# Reading a nanobody against a fungal acylphosphatase, swap by swap

The target is an acylphosphatase from Teratosphaeriaceae, possibly one domain of a longer protein, and the binder is a nanobody.

Target sequence: MSKRITYKVEGDVQGVNYRSFAVQKANGLNITGWAKNESDGTVGGEAQGDASSIDKFVEHLRMGPSAAKVSKVDHSDIETKNSDNGFER

Starting nanobody, the first parent: DVQLQESGGGLVQAGGSLRLSCAASGSLSSDAIMGWWRQAPGKEREFVARIHSDGSTDLADSVKGRFTISIDSAENTLALQMNRLKPEDTAVYYCFAYDDDIYWGQGTQVTVSS

In silico complex, binder last:
Amino acid sequence: MSKRITYKVEGDVQGVNYRSFAVQKANGLNITGWAKNESDGTVGGEAQGDASSIDKFVEHLRMGPSAAKVSKVDHSDIETKNSDNGFER
Amino acid sequence: DVQLQESGGGLVQAGGSLRLSCAASGSLSSDAIMGWWRQAPGKEREFVARIHSDGSTDLADSVKGRFTISIDSAENTLALQMNRLKPEDTAVYYCFAYDDDIYWGQGTQVTVSS
């Protein structure tokens, strides 16, 4: 069953290739959505895929790339979409 | 498949100390990252500490100066020494290992009474 989330990644997460990391993990899990740097220093986005893949994606978001220092990941369920074309940064 | 088991949790008075251990079984690469996250009631899981394969460490700002993370390579165990504990450190503490995939322990409860 498909599931879509909105998410916010807190920590030292900008300027560390976080969005490229998110794209890589999303592609490996067949997740669509997006990631972008936010003005408050966080990385935010949306992710859609099967429920187990979304759970794994959130775990990867908690780890981040080696240069990142992730302190927290918030996420909430939202309505699924049919309009995504892959996972964008 | 990797299995992680935490021990050492419990009830302690504020200002006290506690040492958590995490035993890893199964195959982890020499590049694996290990560490701890915690979850207080009603909150999202938050980062506590990690140790990289080269021995460098990262600690959350809220625990710097109070917590120390280490690996006993002879025992293949991860440790978290927690000193000067505060009530806000009360949480379930989860050991993790990250080796292309992430592995979690079942968690151990730490309760700090005022």

Every structure and every outcome here is computed: a change in binding is a prediction, not a measurement. Numbering simply counts along each chain.

## 1. R50Y and Y98W

The variant carries R50Y in CDR2 and Y98W in CDR3. The model says this pair weakens the interface with the target, so the parent stays. R50Y trades a positive charge for an aromatic ring, while Y98W enlarges a ring and removes its hydroxyl. Neither the parent nor the variant has a dependable modelled pose, so contacts cannot explain the result.

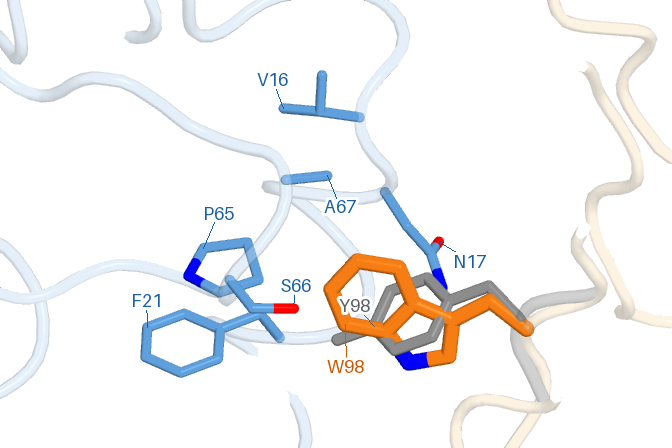
Y98W in close-up, with the old side chain in gray, the new one in orange and target residues V16, N17, F21, P65, S66 and A67 in blue. Each close-up shows one of several predicted models, with close polar atoms joined by dashes; some don't hold up in repeat predictions, and the text doesn't count them.

## 2. H52Y and Y98L

Here H52Y in CDR2 joins Y98L in CDR3. The predicted affinity flag for the pair reads down, and the parent is kept. At 98, leucine is greasy like part of tyrosine but has neither the ring nor the hydroxyl. At 52, histidine gives way to a larger aromatic. The binding pose is still unsettled, so the loss cannot be traced to either position.

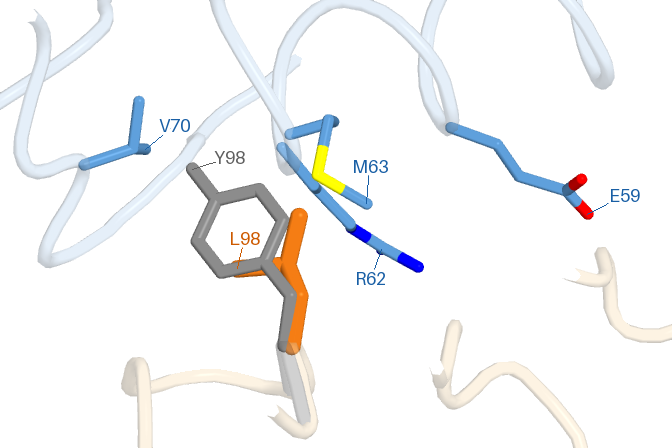
Y98L in close-up beside target residues E59, R62, M63 and V70.

## 3. F96L and Y98L

This variant changes two CDR3 aromatics at once, F96L and Y98L. Its engagement with the target likely fades, and the parent holds its place. Both swaps keep a hydrophobic side chain but remove an aromatic ring. That shared loss may matter, though without a reliable pose there is no contact to confirm it.

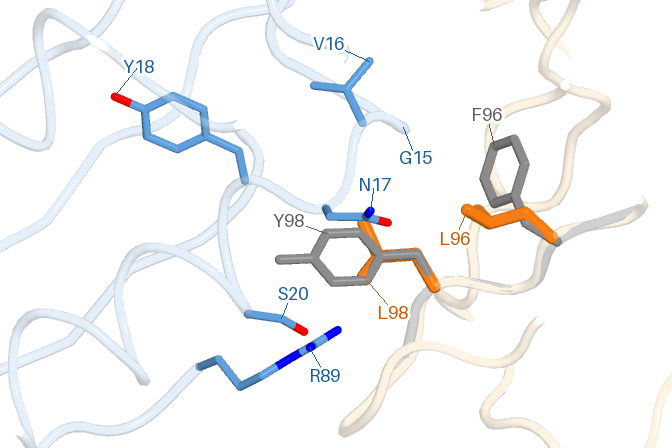
F96L and Y98L in close-up, with target residues G15, V16, N17, Y18, S20 and R89.

## 4. R50Q and Y98W

Y98W returns, this time with R50Q in CDR2. One would expect this variant to bind the target more weakly than the parent, which therefore remains. Glutamine is polar like arginine but carries no charge. Tryptophan at 98 now sits in two losing pairs, yet it has not been tried alone, and the modelled poses are too uncertain to divide the blame.

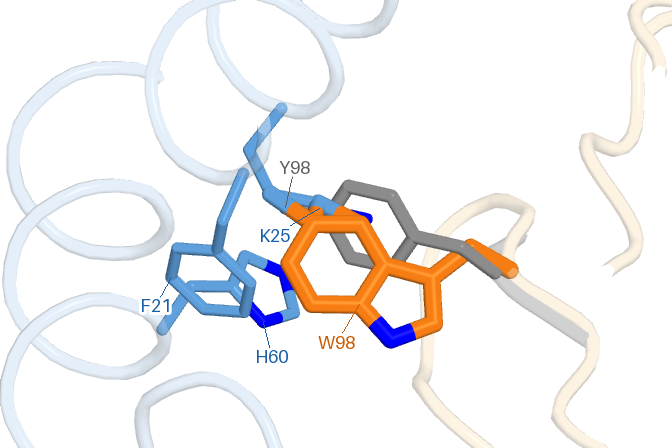
Y98W in close-up, now drawn with target residues F21, K25 and H60.

## 5. Y98E and I102Y

Both swaps fall in CDR3: Y98E and I102Y. From what the model says, they likely diminish binding, and the parent is unchanged. Y98E replaces an aromatic with a negative charge; I102Y replaces a compact aliphatic side chain with a bulky ring. Either could be costly, but no trustworthy contacts are available to show which.

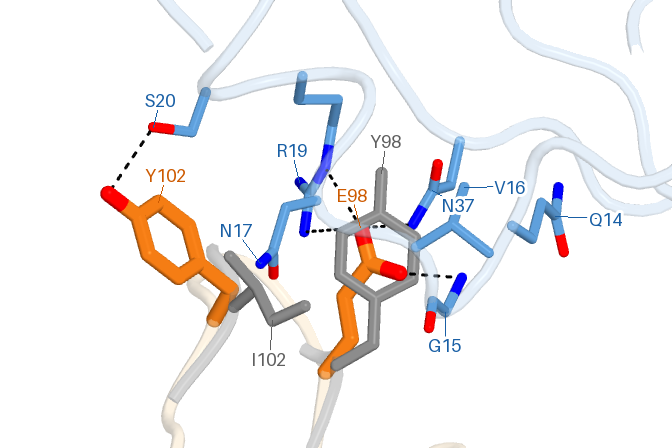
Y98E and I102Y in close-up, with target residues Q14, G15, V16, N17, R19, S20 and N37.

## 6. D58L and Y98L

D58L, near the end of CDR2, is paired with Y98L. The predicted verdict is destabilizing for binding, so the parent carries on. D58L swaps a negative charge for a greasy side chain. Y98L is by now a repeat, always in company. The pose remains unresolved, and the effect of each swap stays hidden.

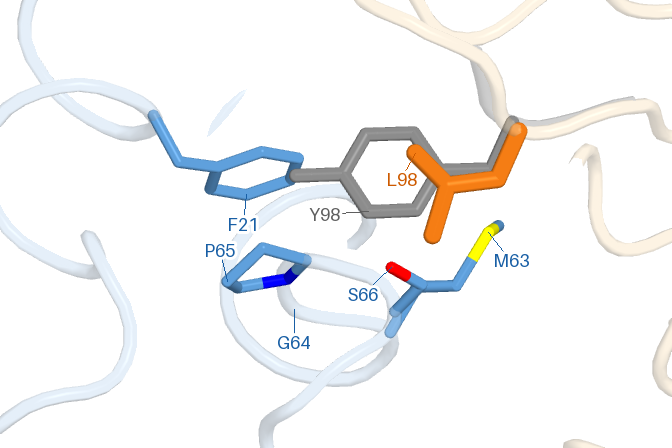
Y98L in close-up beside target residues F21, M63, G64, P65 and S66.

## 7. D58T and F96L

This variant combines D58T in CDR2 with F96L in CDR3 and leaves Y98 alone. The model says it weakens the interface with the target, and the parent stays. Threonine removes the charge at 58 but keeps a small polar side chain; leucine removes the ring at 96. So a pair can lose in the model even with Y98 intact, though the contacts behind this loss are not resolved.

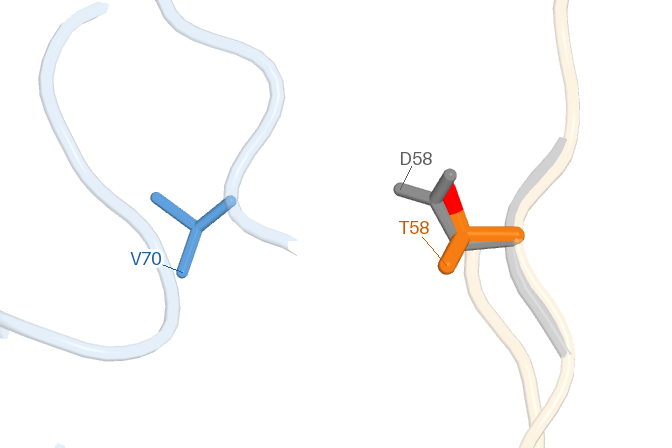
D58T in close-up, with target residue V70.

## 8. H52Y and D58T

Now both swaps are in CDR2: H52Y and D58T. The affinity flag is again a predicted down, and the parent is retained. The pair adds an aromatic at 52 and removes a negative charge at 58. Each swap has now appeared in two losing pairs, but never by itself, and the model offers no firm contacts to explain the drop.

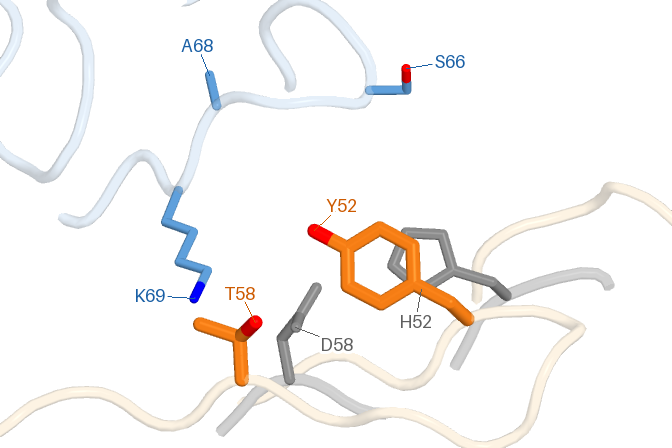
H52Y and D58T in close-up, with target residues S66, A68 and K69.

## 9. I33R and D58K

I33R in CDR1 is combined with D58K in CDR2. This variant's engagement with the target likely intensifies, and it becomes the new parent. It also comes with a clear modelled interface. The R33 side chain hydrogen-bonds to the target's backbone at M63 and G64, and K58 lies against the target's K69.

A likely reason is that arginine can make hydrogen bonds that isoleucine's side chain cannot. K58 is more surprising, since it sits beside another lysine. The old contacts are unknown and the two swaps came together, so the gain cannot be shared out between them.

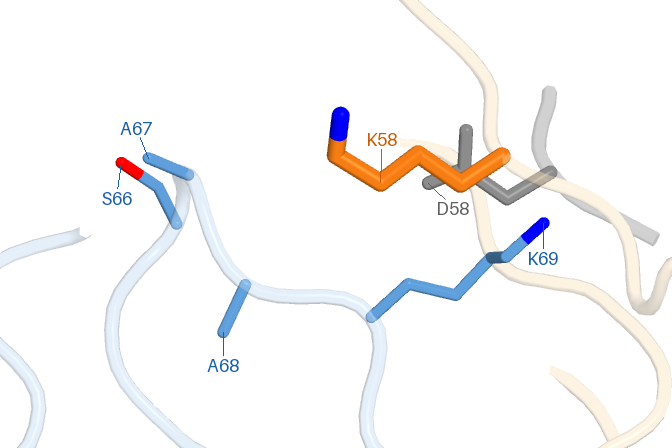
D58K in close-up beside target residues S66, A67, A68 and K69.

## 10. R33Y and D100M

The new arginine is replaced by R33Y, alongside D100M in CDR3. One would expect this variant to bind the target much more weakly than the parent, so both swaps are dropped. In the parent, R33 holds the backbone of M63 and G64, whereas D100 makes only marginal contact with the target's K25 and H60. The variant has no reliable pose. Losing arginine's charged, hydrogen-bonding side chain probably contributes, but D100M cannot be cleared.

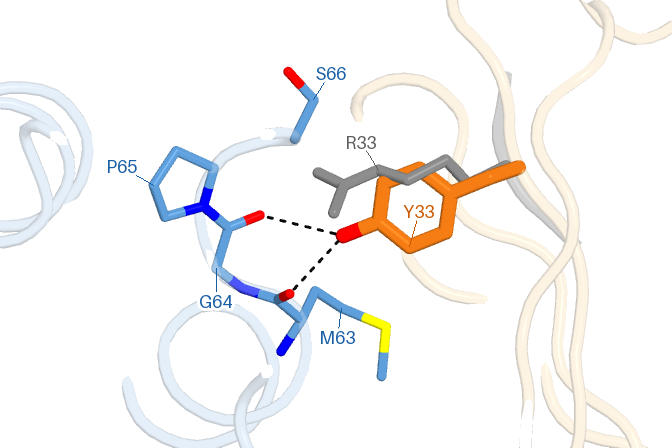
R33Y in close-up, with target residues M63, G64, P65 and S66.

## 11. R50P and Y98I

R50P in CDR2 is paired with Y98I in CDR3. From what the model says, this likely diminishes binding by a large margin, and the parent stands. In that parent, the R50 side chain hydrogen-bonds to the backbone of the target's S66 and A68. Y98 hydrogen-bonds to H60 and nestles against H60 and M63. Isoleucine offers neither an aromatic ring nor a hydroxyl, which may explain part of the loss. The variant's own contacts are not dependable.

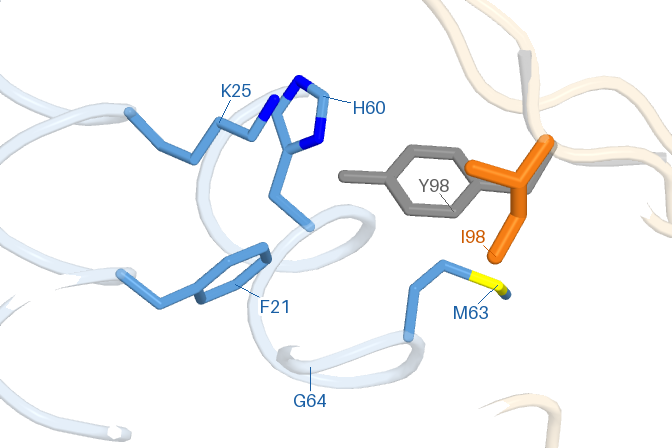
Y98I in close-up, the variant laid onto the earlier design's pose, with target residues F21, K25, H60, M63 and G64.

## 12. L59F and I102V

L59F in CDR2 comes with I102V in CDR3. The predicted verdict is stabilizing for binding, and this variant becomes the parent. The contacts give little away. Residue 59 bonds to the target's K69 through its own backbone both before and after, so that bond does not depend on the side chain. At 102, valine still touches E59 and M63 but gives up isoleucine's contact with H60. Nothing in these contacts accounts for the gain, and neither swap can claim it.

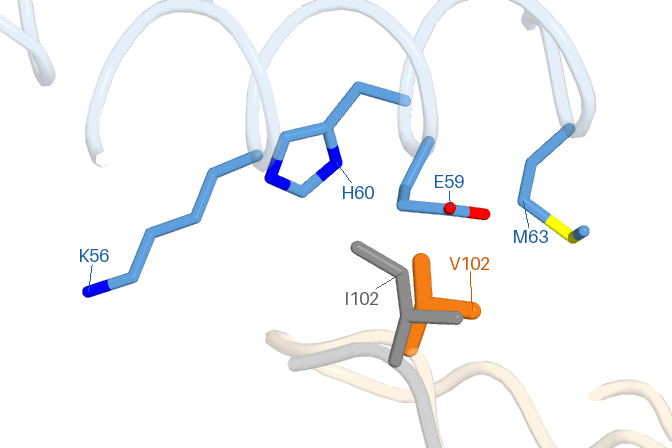
I102V in close-up beside target residues K56, E59, H60 and M63.

## 13. F59L and Y98R

F59L undoes the recent change at 59, and Y98R puts a positive charge in CDR3. The model says the pair greatly weakens the interface with the target, so the parent keeps F59 and Y98. In the parent, Y98 bonds to H60 and rests against H60 and M63. Arginine can still hydrogen-bond but is not aromatic, and it brings charge close to the target's K25, a plausible source of repulsion. With no reliable pose for the variant, this remains an inference.

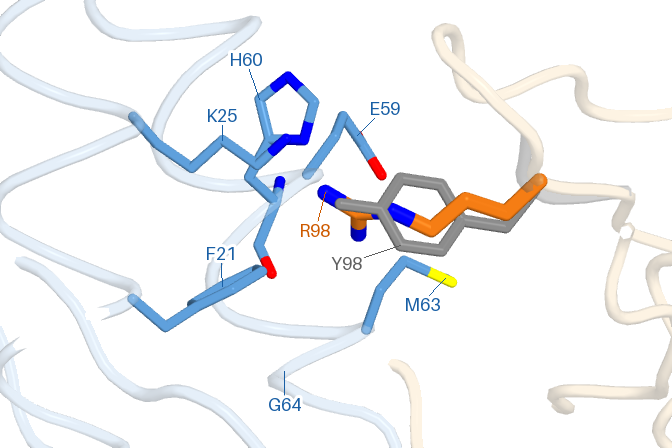
Y98R in close-up, the variant laid onto the earlier design's pose, with target residues F21, K25, E59, H60, M63 and G64.

## 14. R33F and K58T

This variant replaces both side chains introduced together earlier, with R33F and K58T. Its affinity flag is a predicted, and steep, down; the parent is kept. F33 lies against the target's M63 but cannot replace arginine's side-chain hydrogen bonds to M63 and G64. T58 still touches K69.

Elsewhere the contacts rearrange. R50 picks up the backbone of M63, Y98 meets F21, and D100 forms a salt bridge with K25. Meanwhile F47 loses its contact with K69, F59 its backbone bond to K69, and D61 its salt bridge there. The new contacts do not appear to compensate for the lost ones.

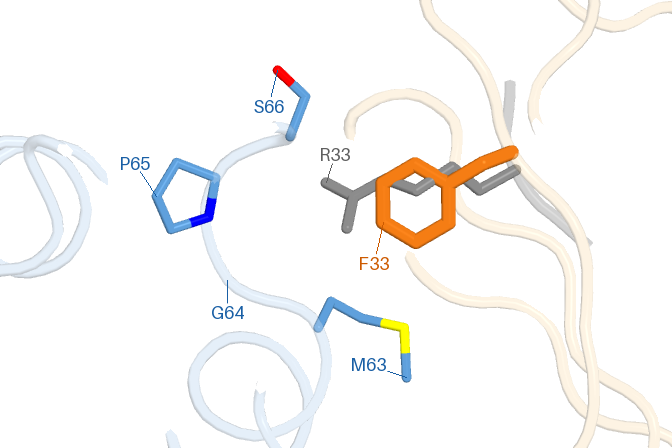
R33F in close-up, with target residues M63, G64, P65 and S66.

## 15. R50S and D100S

Two charged residues become serine: R50S in CDR2 and D100S in CDR3. The variant's engagement with the target likely intensifies, and it is the new parent. R50 gives up its side-chain bond to the backbone of S66, and S50 makes no lasting contact of its own. S100, like D100, only grazes the target.

The gain shows up next door, where the K58 side chain now hydrogen-bonds to the backbone of S66 and A68. Perhaps the smaller, uncharged serine at 50 leaves K58 freer to do so, though D100S may also contribute.

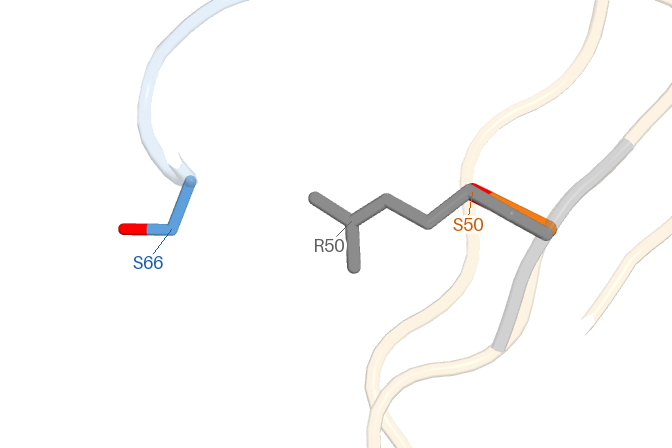
R50S in close-up beside target residue S66.

## 16. F96H and Y98F

CDR3 changes at two aromatics, F96H and Y98F. One would expect this variant to bind the target far more weakly than the parent, which stays in place. F96 sits against M63 in the parent, and Y98 both bonds to H60 and covers H60 and M63. Phenylalanine keeps the ring at 98 but lacks the hydroxyl, so it cannot make that side-chain hydrogen bond. Histidine at 96 is more polar than phenylalanine. Either change could hurt, and the variant has no dependable pose to separate them.

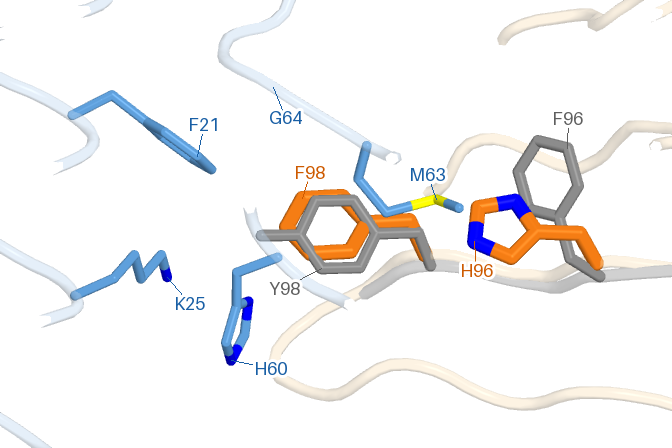
F96H and Y98F in close-up, the variant laid onto the earlier design's pose, with target residues F21, K25, H60, M63 and G64.

## 17. K58D and F59Q

Neighbouring CDR2 residues change together, K58D and F59Q. From what the model says, this likely diminishes binding, and the parent remains. D58 still lies against K69 but loses the lysine's hydrogen bonds to the backbone of S66 and A68, a likely reason for the drop. Q59 keeps the backbone bond to K69, so any cost of losing the phenylalanine ring is not visible in the contacts.

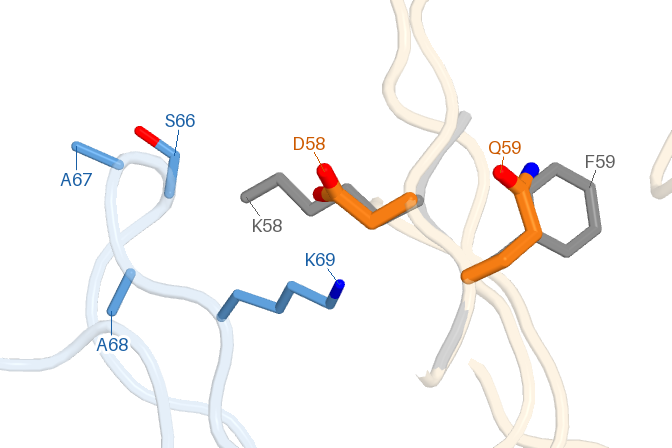
K58D and F59Q in close-up, with target residues S66, A67, A68 and K69.

## The best design and what this target wants

The overall best is the parent from trial 15, carrying I33R, R50S, D58K, L59F, D100S and I102V. It is predicted to bind far better than the starting nanobody.

Best design: DVQLQESGGGLVQAGGSLRLSCAASGSLSSDARMGWWRQAPGKEREFVASIHSDGSTKFADSVKGRFTISIDSAENTLALQMNRLKPEDTAVYYCFAYDSDVYWGQGTQVTVSS

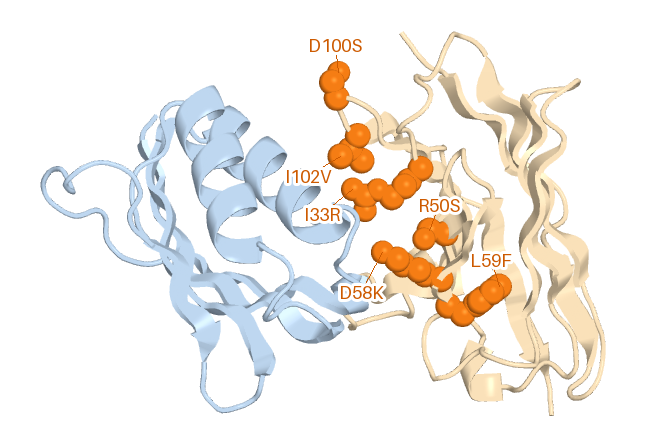
The whole complex, with the target in pale blue, the binder in pale orange and the side chains that differ from the start as orange spheres.

The predictions favor a binder that grips the target's 63–69 stretch with long, hydrogen-bonding side chains. At 33, arginine reaches the backbone of M63 and G64, and both aromatic replacements fall far behind in their pairs. At 58, lysine reaches S66 and A68; aspartate, threonine and leucine all appear only in weaker variants. Position 50 seems to favor a small, uncharged serine over arginine, provided K58 is there to take up the backbone contacts.

In CDR3, the predictions favor keeping tyrosine at 98, where it offers both a ring and a hydroxyl to H60 and M63. Every replacement tried there loses, though always with a partner swap. Phenylalanine at 96 likewise looks worth keeping against M63. A compact aliphatic residue suits 102, beside E59 and M63, and serine is acceptable at 100, where contact is slight.

Phenylalanine at 59 is favored, for reasons the contacts do not show. The framework helps too: W37 covers a patch from R62 to K72, F47 rests on K69 and S71, D61 pairs with K69, and W104 bonds to E59.

The model's main cautions are against giving up R33, K58 or Y98. Two untested spots also deserve a look, because like charges sit close together there: the binder's E44 near the target's D74, and the binder's K64 near the target's K69.